A nanobody against an XRE family regulator from Micrococcales

An aspartate sat between two lysines on one helix of the target, an XRE family transcriptional regulator from Micrococcales. Beyond it, the site ran over small alanine and serine side chains, then through a loop to a leucine on the next helix.

Target sequence: MDHINTKQISDKVASAIARNDRSLASVAEAVGIPKTTFNRKINGRTDFYMGELIAIAVALGVGLDEFVPDNVPMHVRAAA

Starting nanobody: EVQLVESGGGLVQAGGSLRLSCVASGIDISNNVMAWYRQPPGNERDWVATIVQDRTFYADSVKGRFTVSRDNAKNTLYLQMNSLEPEDTATYYCWDVNDNIWGQGTLVTVSS

Folding the sequences together gives this model.
């Protein structure tokens, strides 16, 4: 079984932010997460809460499935 | 002063390869989210690739042909571009996503 961890999710969040032409600081401000806390979560040191992931997805205008690691089964990715 | 300086662009025939470099000065990029963007002539800029720690992400149009990497000892980001196509013609930009710093760009022209 492939390992799914916080770092895989946080890396996907970081990439989604960069892909949408946003700085980390600008997204942190938009979703109300202090910059220091946001950087810790982006580096995988602490988990994003589901509410935070949803807020980031809304701020970027993307689907939540953007944050789901590639090794997650298709039926889970489709529901996200 | 903090700078990202791209180099390695030029004229290349379709099917060819180029390696772009982005040298950072005044800032340590080793733990930052770094990205490559490109702006085709007369068009909006498009995302190309992102590197987060050891993990890389690519636009569908370049997947399998381009590789982003970095050398932390040299504080340098790279983009290896293989199997180049005329549609890859653009100015390529290096971006430090953490600090919101862009390079000046390096022009890549791919002739058919």

Numbering is sequential along each chain, without an antibody numbering scheme. All structures and outcomes here were computed from predicted interfaces, and none was measured.

At the start, the nanobody's CDR2 covered target Lys7, Asp11 and Ser15, its framework met target Ala18, Arg19 and Asp21, and CDR3 reached target Leu24. Each design was built on the best so far, the incumbent, and compared with it.

The first design changed threonine 50 to serine, valine 52 to arginine and phenylalanine 57 to glycine, all in CDR2. It was predicted to bind far worse. These side chains had lain along the target helix, position 50 on Ser15, 52 on Asp11 and Ala14, and 57 on Asp11, Lys12 and Ser15. No reliable complex emerged, and the stripped ring and the long arginine were both plausible causes.

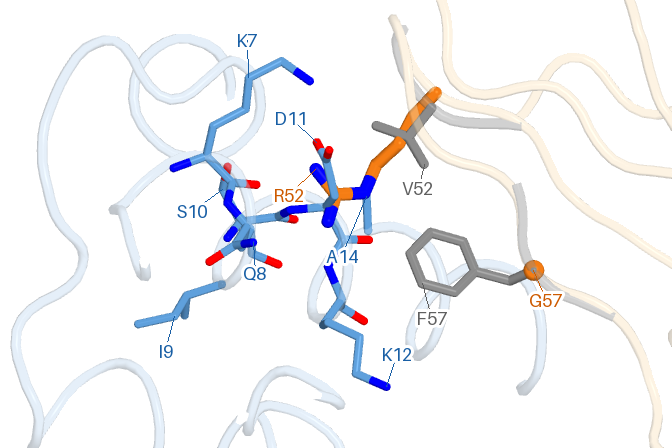
Valine 52 to arginine and phenylalanine 57 to glycine, overlaid on the earlier pose near target Asp11, Lys12 and Ala14, with old side chains gray, new ones orange and target residues blue. Each close-up shows one of several predicted models, with close polar atoms joined by dashes; the text goes by what most predictions agree on, which may be fewer bonds.

Changing valine 33 to leucine, valine 97 to phenylalanine and asparagine 98 to aspartate was expected to reduce affinity sharply. Val33 in CDR1 had touched target Ala14, while both CDR3 residues rested on target Leu24, with Val97 also hydrogen bonded to it backbone to backbone. The variant's placement was uncertain, so crowding or the added charge could only be suspected.

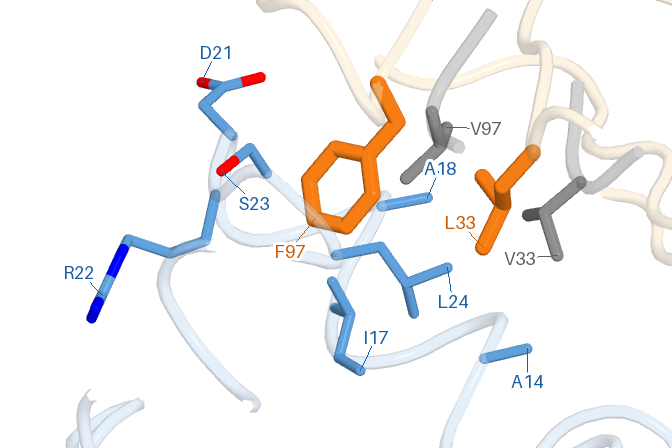
Valine 97 to phenylalanine and valine 33 to leucine, near target Ala14, Ala18 and Leu24.

Next came asparagine 31 to glutamine, threonine 50 to phenylalanine and asparagine 100 to lysine. Predicted binding was greatly reduced. Asn31 had only grazed target Asn43, and Asn100 had leaned on target Ser23. A ring may not have fitted where Thr50 met target Ser15, but no dependable pose was available to show it.

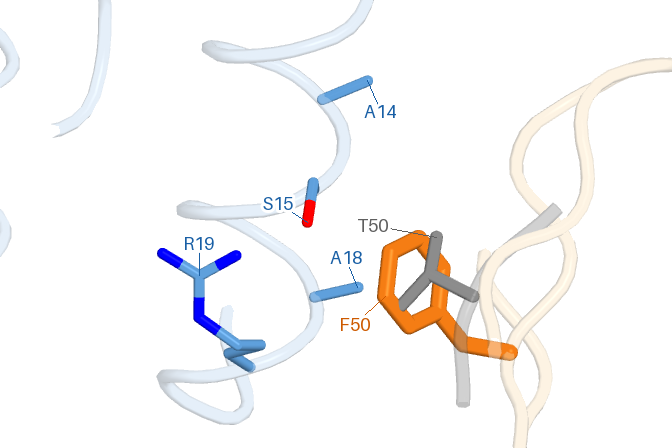
Threonine 50 to phenylalanine, beside target Ser15, Ala18 and Arg19.

With asparagine 31 to serine, valine 33 to leucine and glutamine 53 to arginine, the nanobody was expected to be a stronger binder. Gln53 had hydrogen bonded to target Lys7 and the Asn43 backbone. Arginine gave up those bonds, stayed against Lys7 and formed a salt bridge with target Asp11, which binder Arg55 also engaged. Leu33 extended from target Ala14 to Ala18 and Leu24, while Ser31 remained marginal. The extra charge pairing was an attractive explanation, though not isolated. This design became the incumbent.

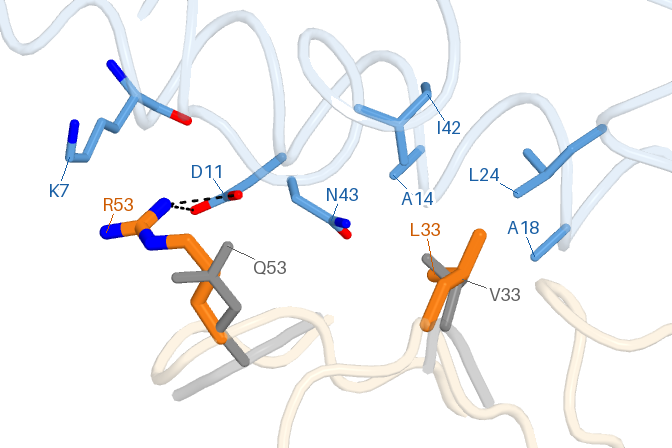
Glutamine 53 to arginine and valine 33 to leucine, with target Lys7, Asp11, Ala14, Ala18 and Leu24.

Arginine 53 to tyrosine, on its own, was predicted to diminish binding severely. Tyrosine could not reproduce the salt bridge to target Asp11, and the complex no longer modelled convincingly. Since uncharged glutamine had been accommodated here, the rigid ring probably mattered as well as the lost charge.

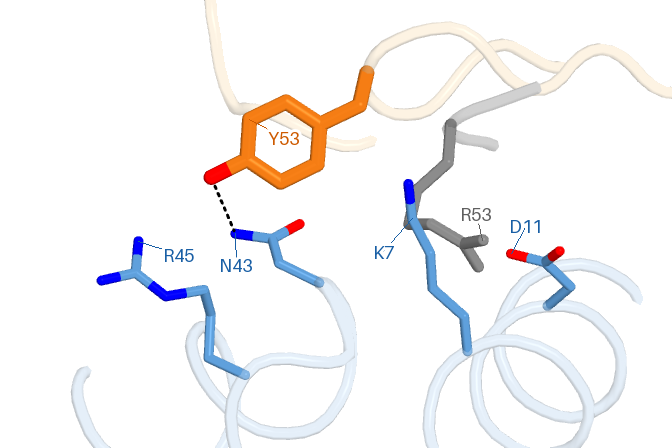
Arginine 53 to tyrosine, near target Lys7, Asp11 and Asn43.

A design combining leucine 33 to phenylalanine, threonine 50 to asparagine and phenylalanine 57 to tyrosine was expected to be a much weaker binder. In the incumbent, Leu33 lay against target Ala14, Ala18 and Leu24, Thr50 hydrogen bonded to target Ser15, and Phe57 covered the helix alongside. All three grew, perhaps beyond the room available, and no clear binding mode was found.

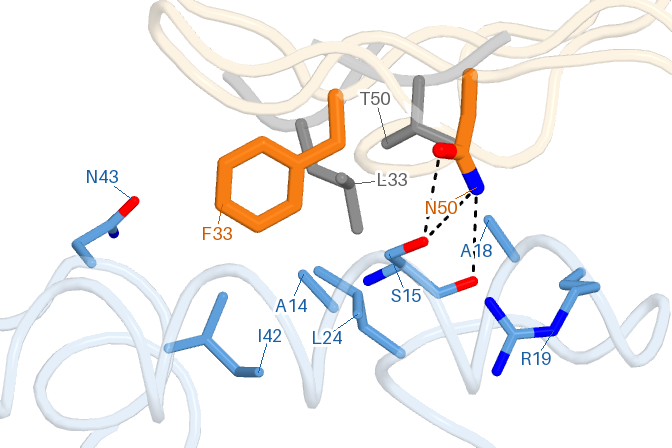
Leucine 33 to phenylalanine and threonine 50 to asparagine, near target Ala14, Ser15, Ala18 and Leu24.

Leucine 33 to tyrosine, arginine 55 to lysine and phenylalanine 57 to valine together were predicted to bind far worse. Arg55 had lain on target Gln8 and paired with Asp11. Lysine kept its charge but lacked the broad guanidinium group, valine offered less surface than Phe57, and tyrosine brought a polar ring toward the target's alanines. With the pose unresolved, any of these could have been responsible.

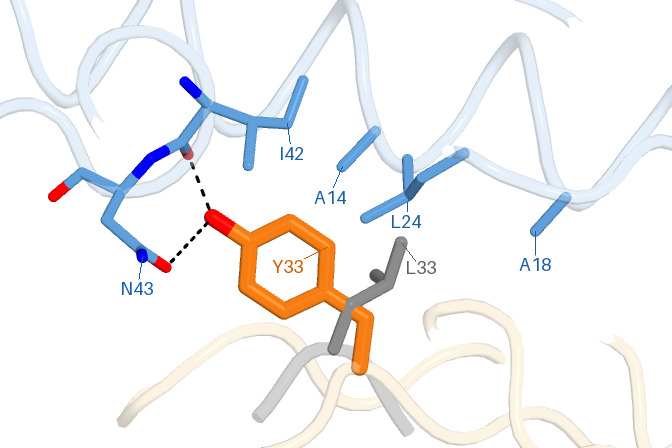
Leucine 33 to tyrosine, facing target Ala14, Ala18 and Leu24.

The following design carried serine 31 to leucine, asparagine 32 to histidine and arginine 53 to asparagine, and predicted binding was heavily reduced. Asn53 still touched target Lys7, but made a neutral hydrogen bond to Asp11 in place of the salt bridge. Position 31 still just brushed target Asn43, and 32 had no lasting contact before or after. Losing the charge may have contributed, but the contacts hardly explained so large a drop.

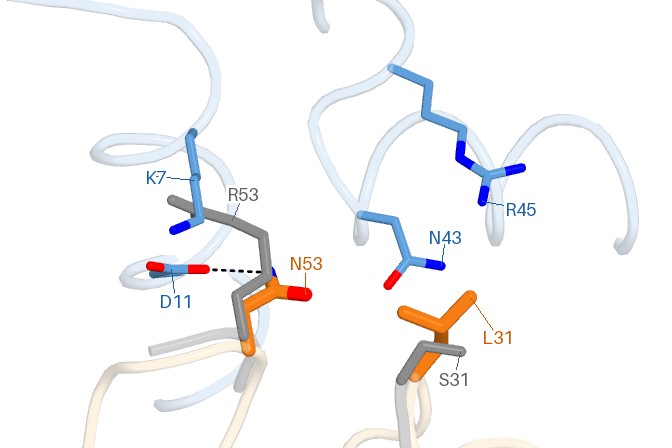
Arginine 53 to asparagine and serine 31 to leucine, with target Lys7, Asp11 and Asn43.

Returning leucine 33 to valine, with nothing else altered, was expected to enhance affinity. Valine touched only target Ala14, and binder Thr50 lost its hydrogen bond, but CDR3 recovered ground: Trp95 and Val97 again met target Ser23, and Val97 regained Ala18. The smaller side chain apparently let that loop settle. This became the incumbent, and it suggested that the earlier gain had come from Arg53, Ser31 or both, despite the leucine.

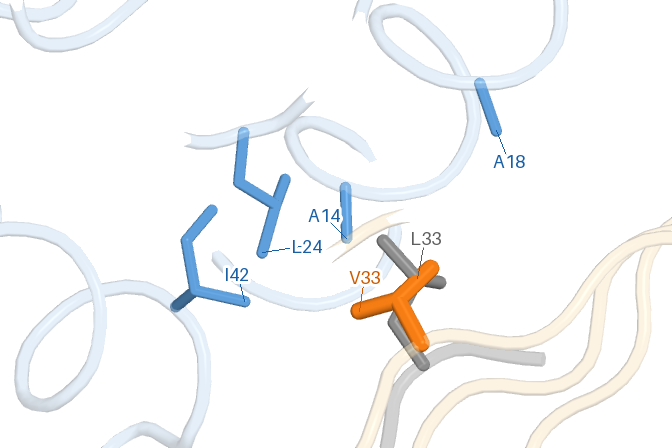
Leucine 33 to valine, near target Ala14, Ala18 and Leu24.

Alanine 35 to serine, valine 52 to isoleucine and arginine 53 to methionine came next, and were predicted to diminish binding greatly. Binder Ala35 had been at the fringe of target Ala18. Methionine removed a charge partner for target Asp11, and isoleucine added bulk where Val52 met Asp11 and Ala14. No trustworthy structure emerged to separate these effects.

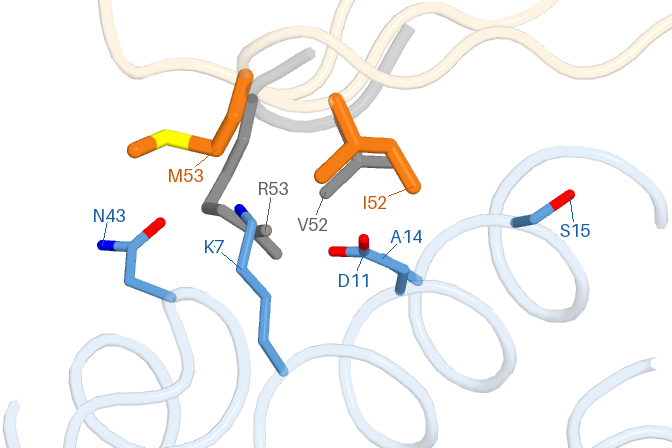
Valine 52 to isoleucine and arginine 53 to methionine, near target Lys7, Asp11 and Ala14.

Valine 52 to arginine was then tried alone, giving what was expected to be a far weaker binder. The nanobody had no well-defined position on the target. Although target Asp11 was close, valine had sat directly against it and Ala14, probably leaving no room for a long, charged side chain. This change could by itself have accounted for the first design's outcome.

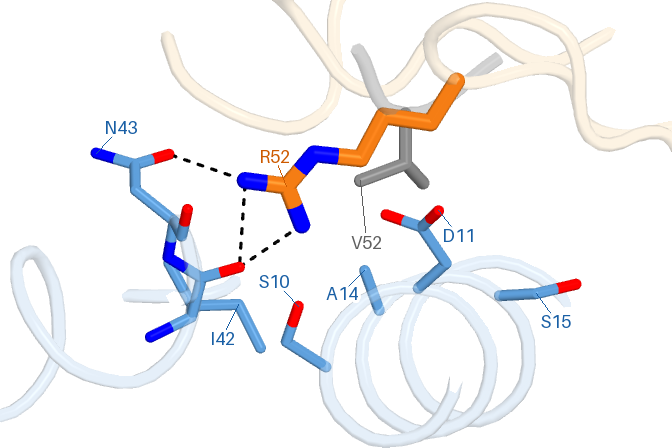
Valine 52 to arginine, beside target Asp11, Ala14 and Ser15.

For arginine 53 to aspartate, arginine 55 to leucine and asparagine 100 to tyrosine, predicted binding was drastically reduced. Both arginines that had paired with target Asp11 were gone, one replaced by a like charge, and a ring took over Asn100's place by target Ser23. Repulsion was a reasonable inference, although the modelled arrangement was too doubtful to confirm it.

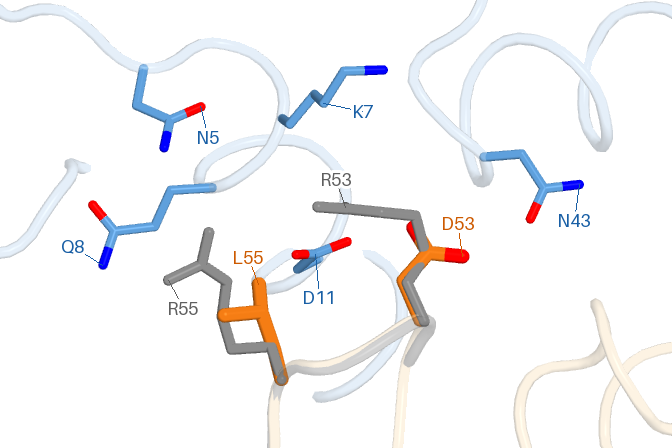
Arginine 55 to leucine and arginine 53 to aspartate, overlaid on the earlier pose near target Lys7, Gln8 and Asp11.

Changing aspartate 28 to isoleucine, asparagine 32 to histidine and tryptophan 95 to arginine was predicted to boost binding. Trp95 had spread over target Ala18, Asp21, Arg22 and Ser23, whereas arginine hydrogen bonded to the Arg22 backbone. Binder Tyr37 lost its hold on target Arg19 and Asp21, but Trp47 gained target Ala18, Thr50 bonded to Ser15 again and Arg53 reached Asn43. The nanobody seemed to have reseated slightly. Neither CDR1 position held a steady contact, yet an indirect contribution could not be excluded. All three changes passed into the new incumbent.

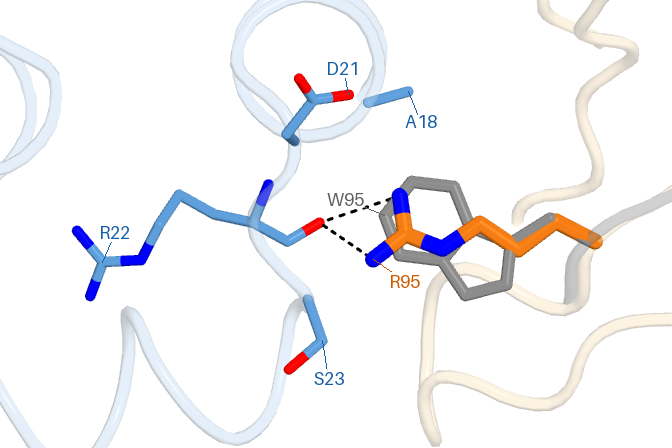
Tryptophan 95 to arginine, with target Ala18, Asp21, Arg22 and Ser23.

The single change of valine 97 to tryptophan was predicted to bind much worse. The indole kept target Ala18 and Leu24 and added Ala14, Ile17, Ser23 and Ile42, while hydrogen bonding to the Arg22 backbone. Salt bridges to target Asp21 also appeared. However, the backbone pairing with Leu24 disappeared, and binder Val33, Trp47 and Val52 each lost a hydrophobic contact. The ring seemed to wedge its neighbours away from the target.

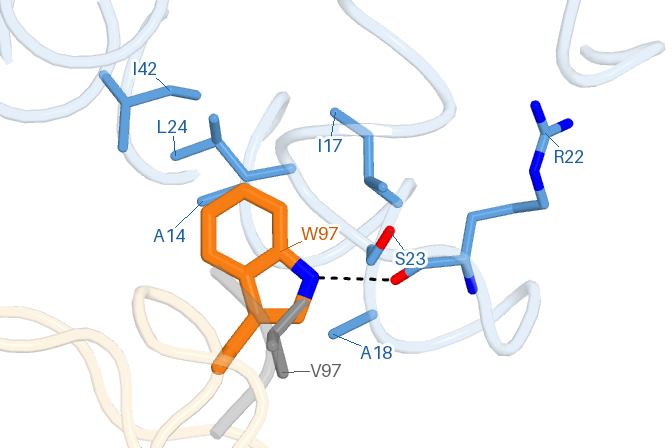
Valine 97 to tryptophan, among target Ala14, Ile17, Ala18, Leu24 and Ile42.

After valine 52 to threonine, arginine 53 to methionine and arginine 95 to isoleucine, predicted binding was essentially unchanged. Met53 kept only target Asn43, and Ile95 made no persistent contact. In exchange, Thr52, about the size of valine, left target Ala14 but hydrogen bonded to Asp11, and binder Tyr37 regained target Arg19 and Asp21. The gains may have offset the losses, so neither arginine appeared indispensable. The incumbent stayed.

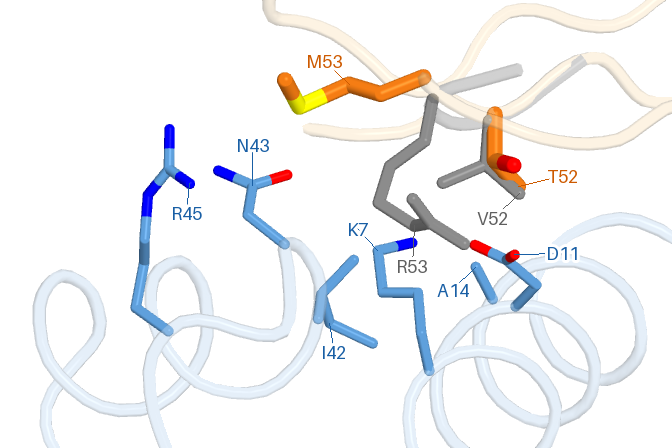
Valine 52 to threonine and arginine 53 to methionine, with target Lys7, Asp11, Ala14 and Asn43.

Serine 31 to leucine, arginine 53 to glycine and asparagine 98 to serine were together expected to reduce affinity. Leu31 stayed peripheral, and glycine gave up target Lys7, Asp11 and Asn43. Asn98 had rested on target Leu24 and made a backbone bond to Ala25, but serine only skimmed Leu24, and binder Val97 lost its backbone pairing too. Both ends of the interface appeared to loosen.

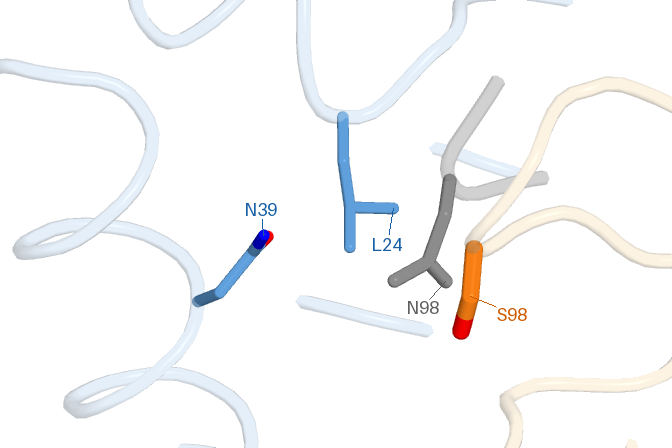
Asparagine 98 to serine, near target Leu24 and Asn39.

The best design overall was therefore the incumbent carrying Ile28, Ser31, His32, Arg53 and Arg95. Its interface was modelled with confidence, and it was predicted to bind far better than the starting nanobody.

Final nanobody: EVQLVESGGGLVQAGGSLRLSCVASGIIISSHVMAWYRQPPGNERDWVATIVRDRTFYADSVKGRFTVSRDNAKNTLYLQMNSLEPEDTATYYCRDVNDNIWGQGTLVTVSS

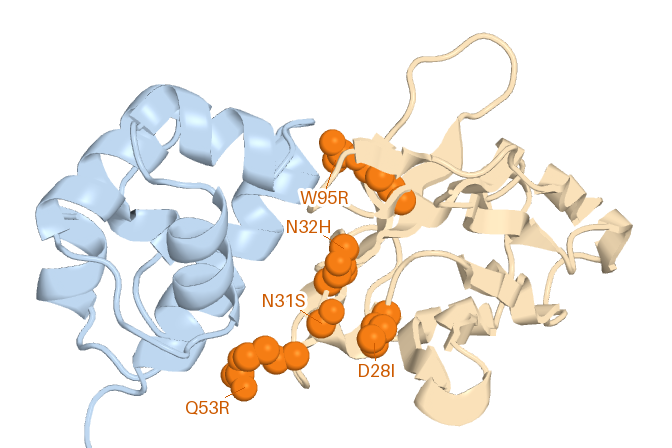
The final complex, with the target pale blue, the nanobody pale orange and side chains that differ from the start as orange spheres.

The predictions favored polar partners around target Asp11, with arginines at binder positions 53 and 55, although methionine at 53 was tolerated alongside threonine at 52. Along the target's Ala14, Ser15 and Ala18, they favored compact side chains: valine at 33, threonine at 50, and valine or perhaps threonine at 52. Binder Phe57, Trp47 and Tyr37 supplied aromatic cover, though none was tested alone. At the other end, the preferred arrangement had binder Val97 and Asn98 pairing with the backbone of target Leu24 and Ala25, Arg95 bonding to the Arg22 backbone, and Asp99 forming a salt bridge with target Lys35.

The clearest things to avoid were leucine at binder position 33, arginine at 52, tyrosine at 53 and tryptophan at 97, each of which lowered predicted binding in a direct comparison. Above all, the models favored small side chains at the centre of this site, where reaching more target residues came at the expense of neighbouring contacts.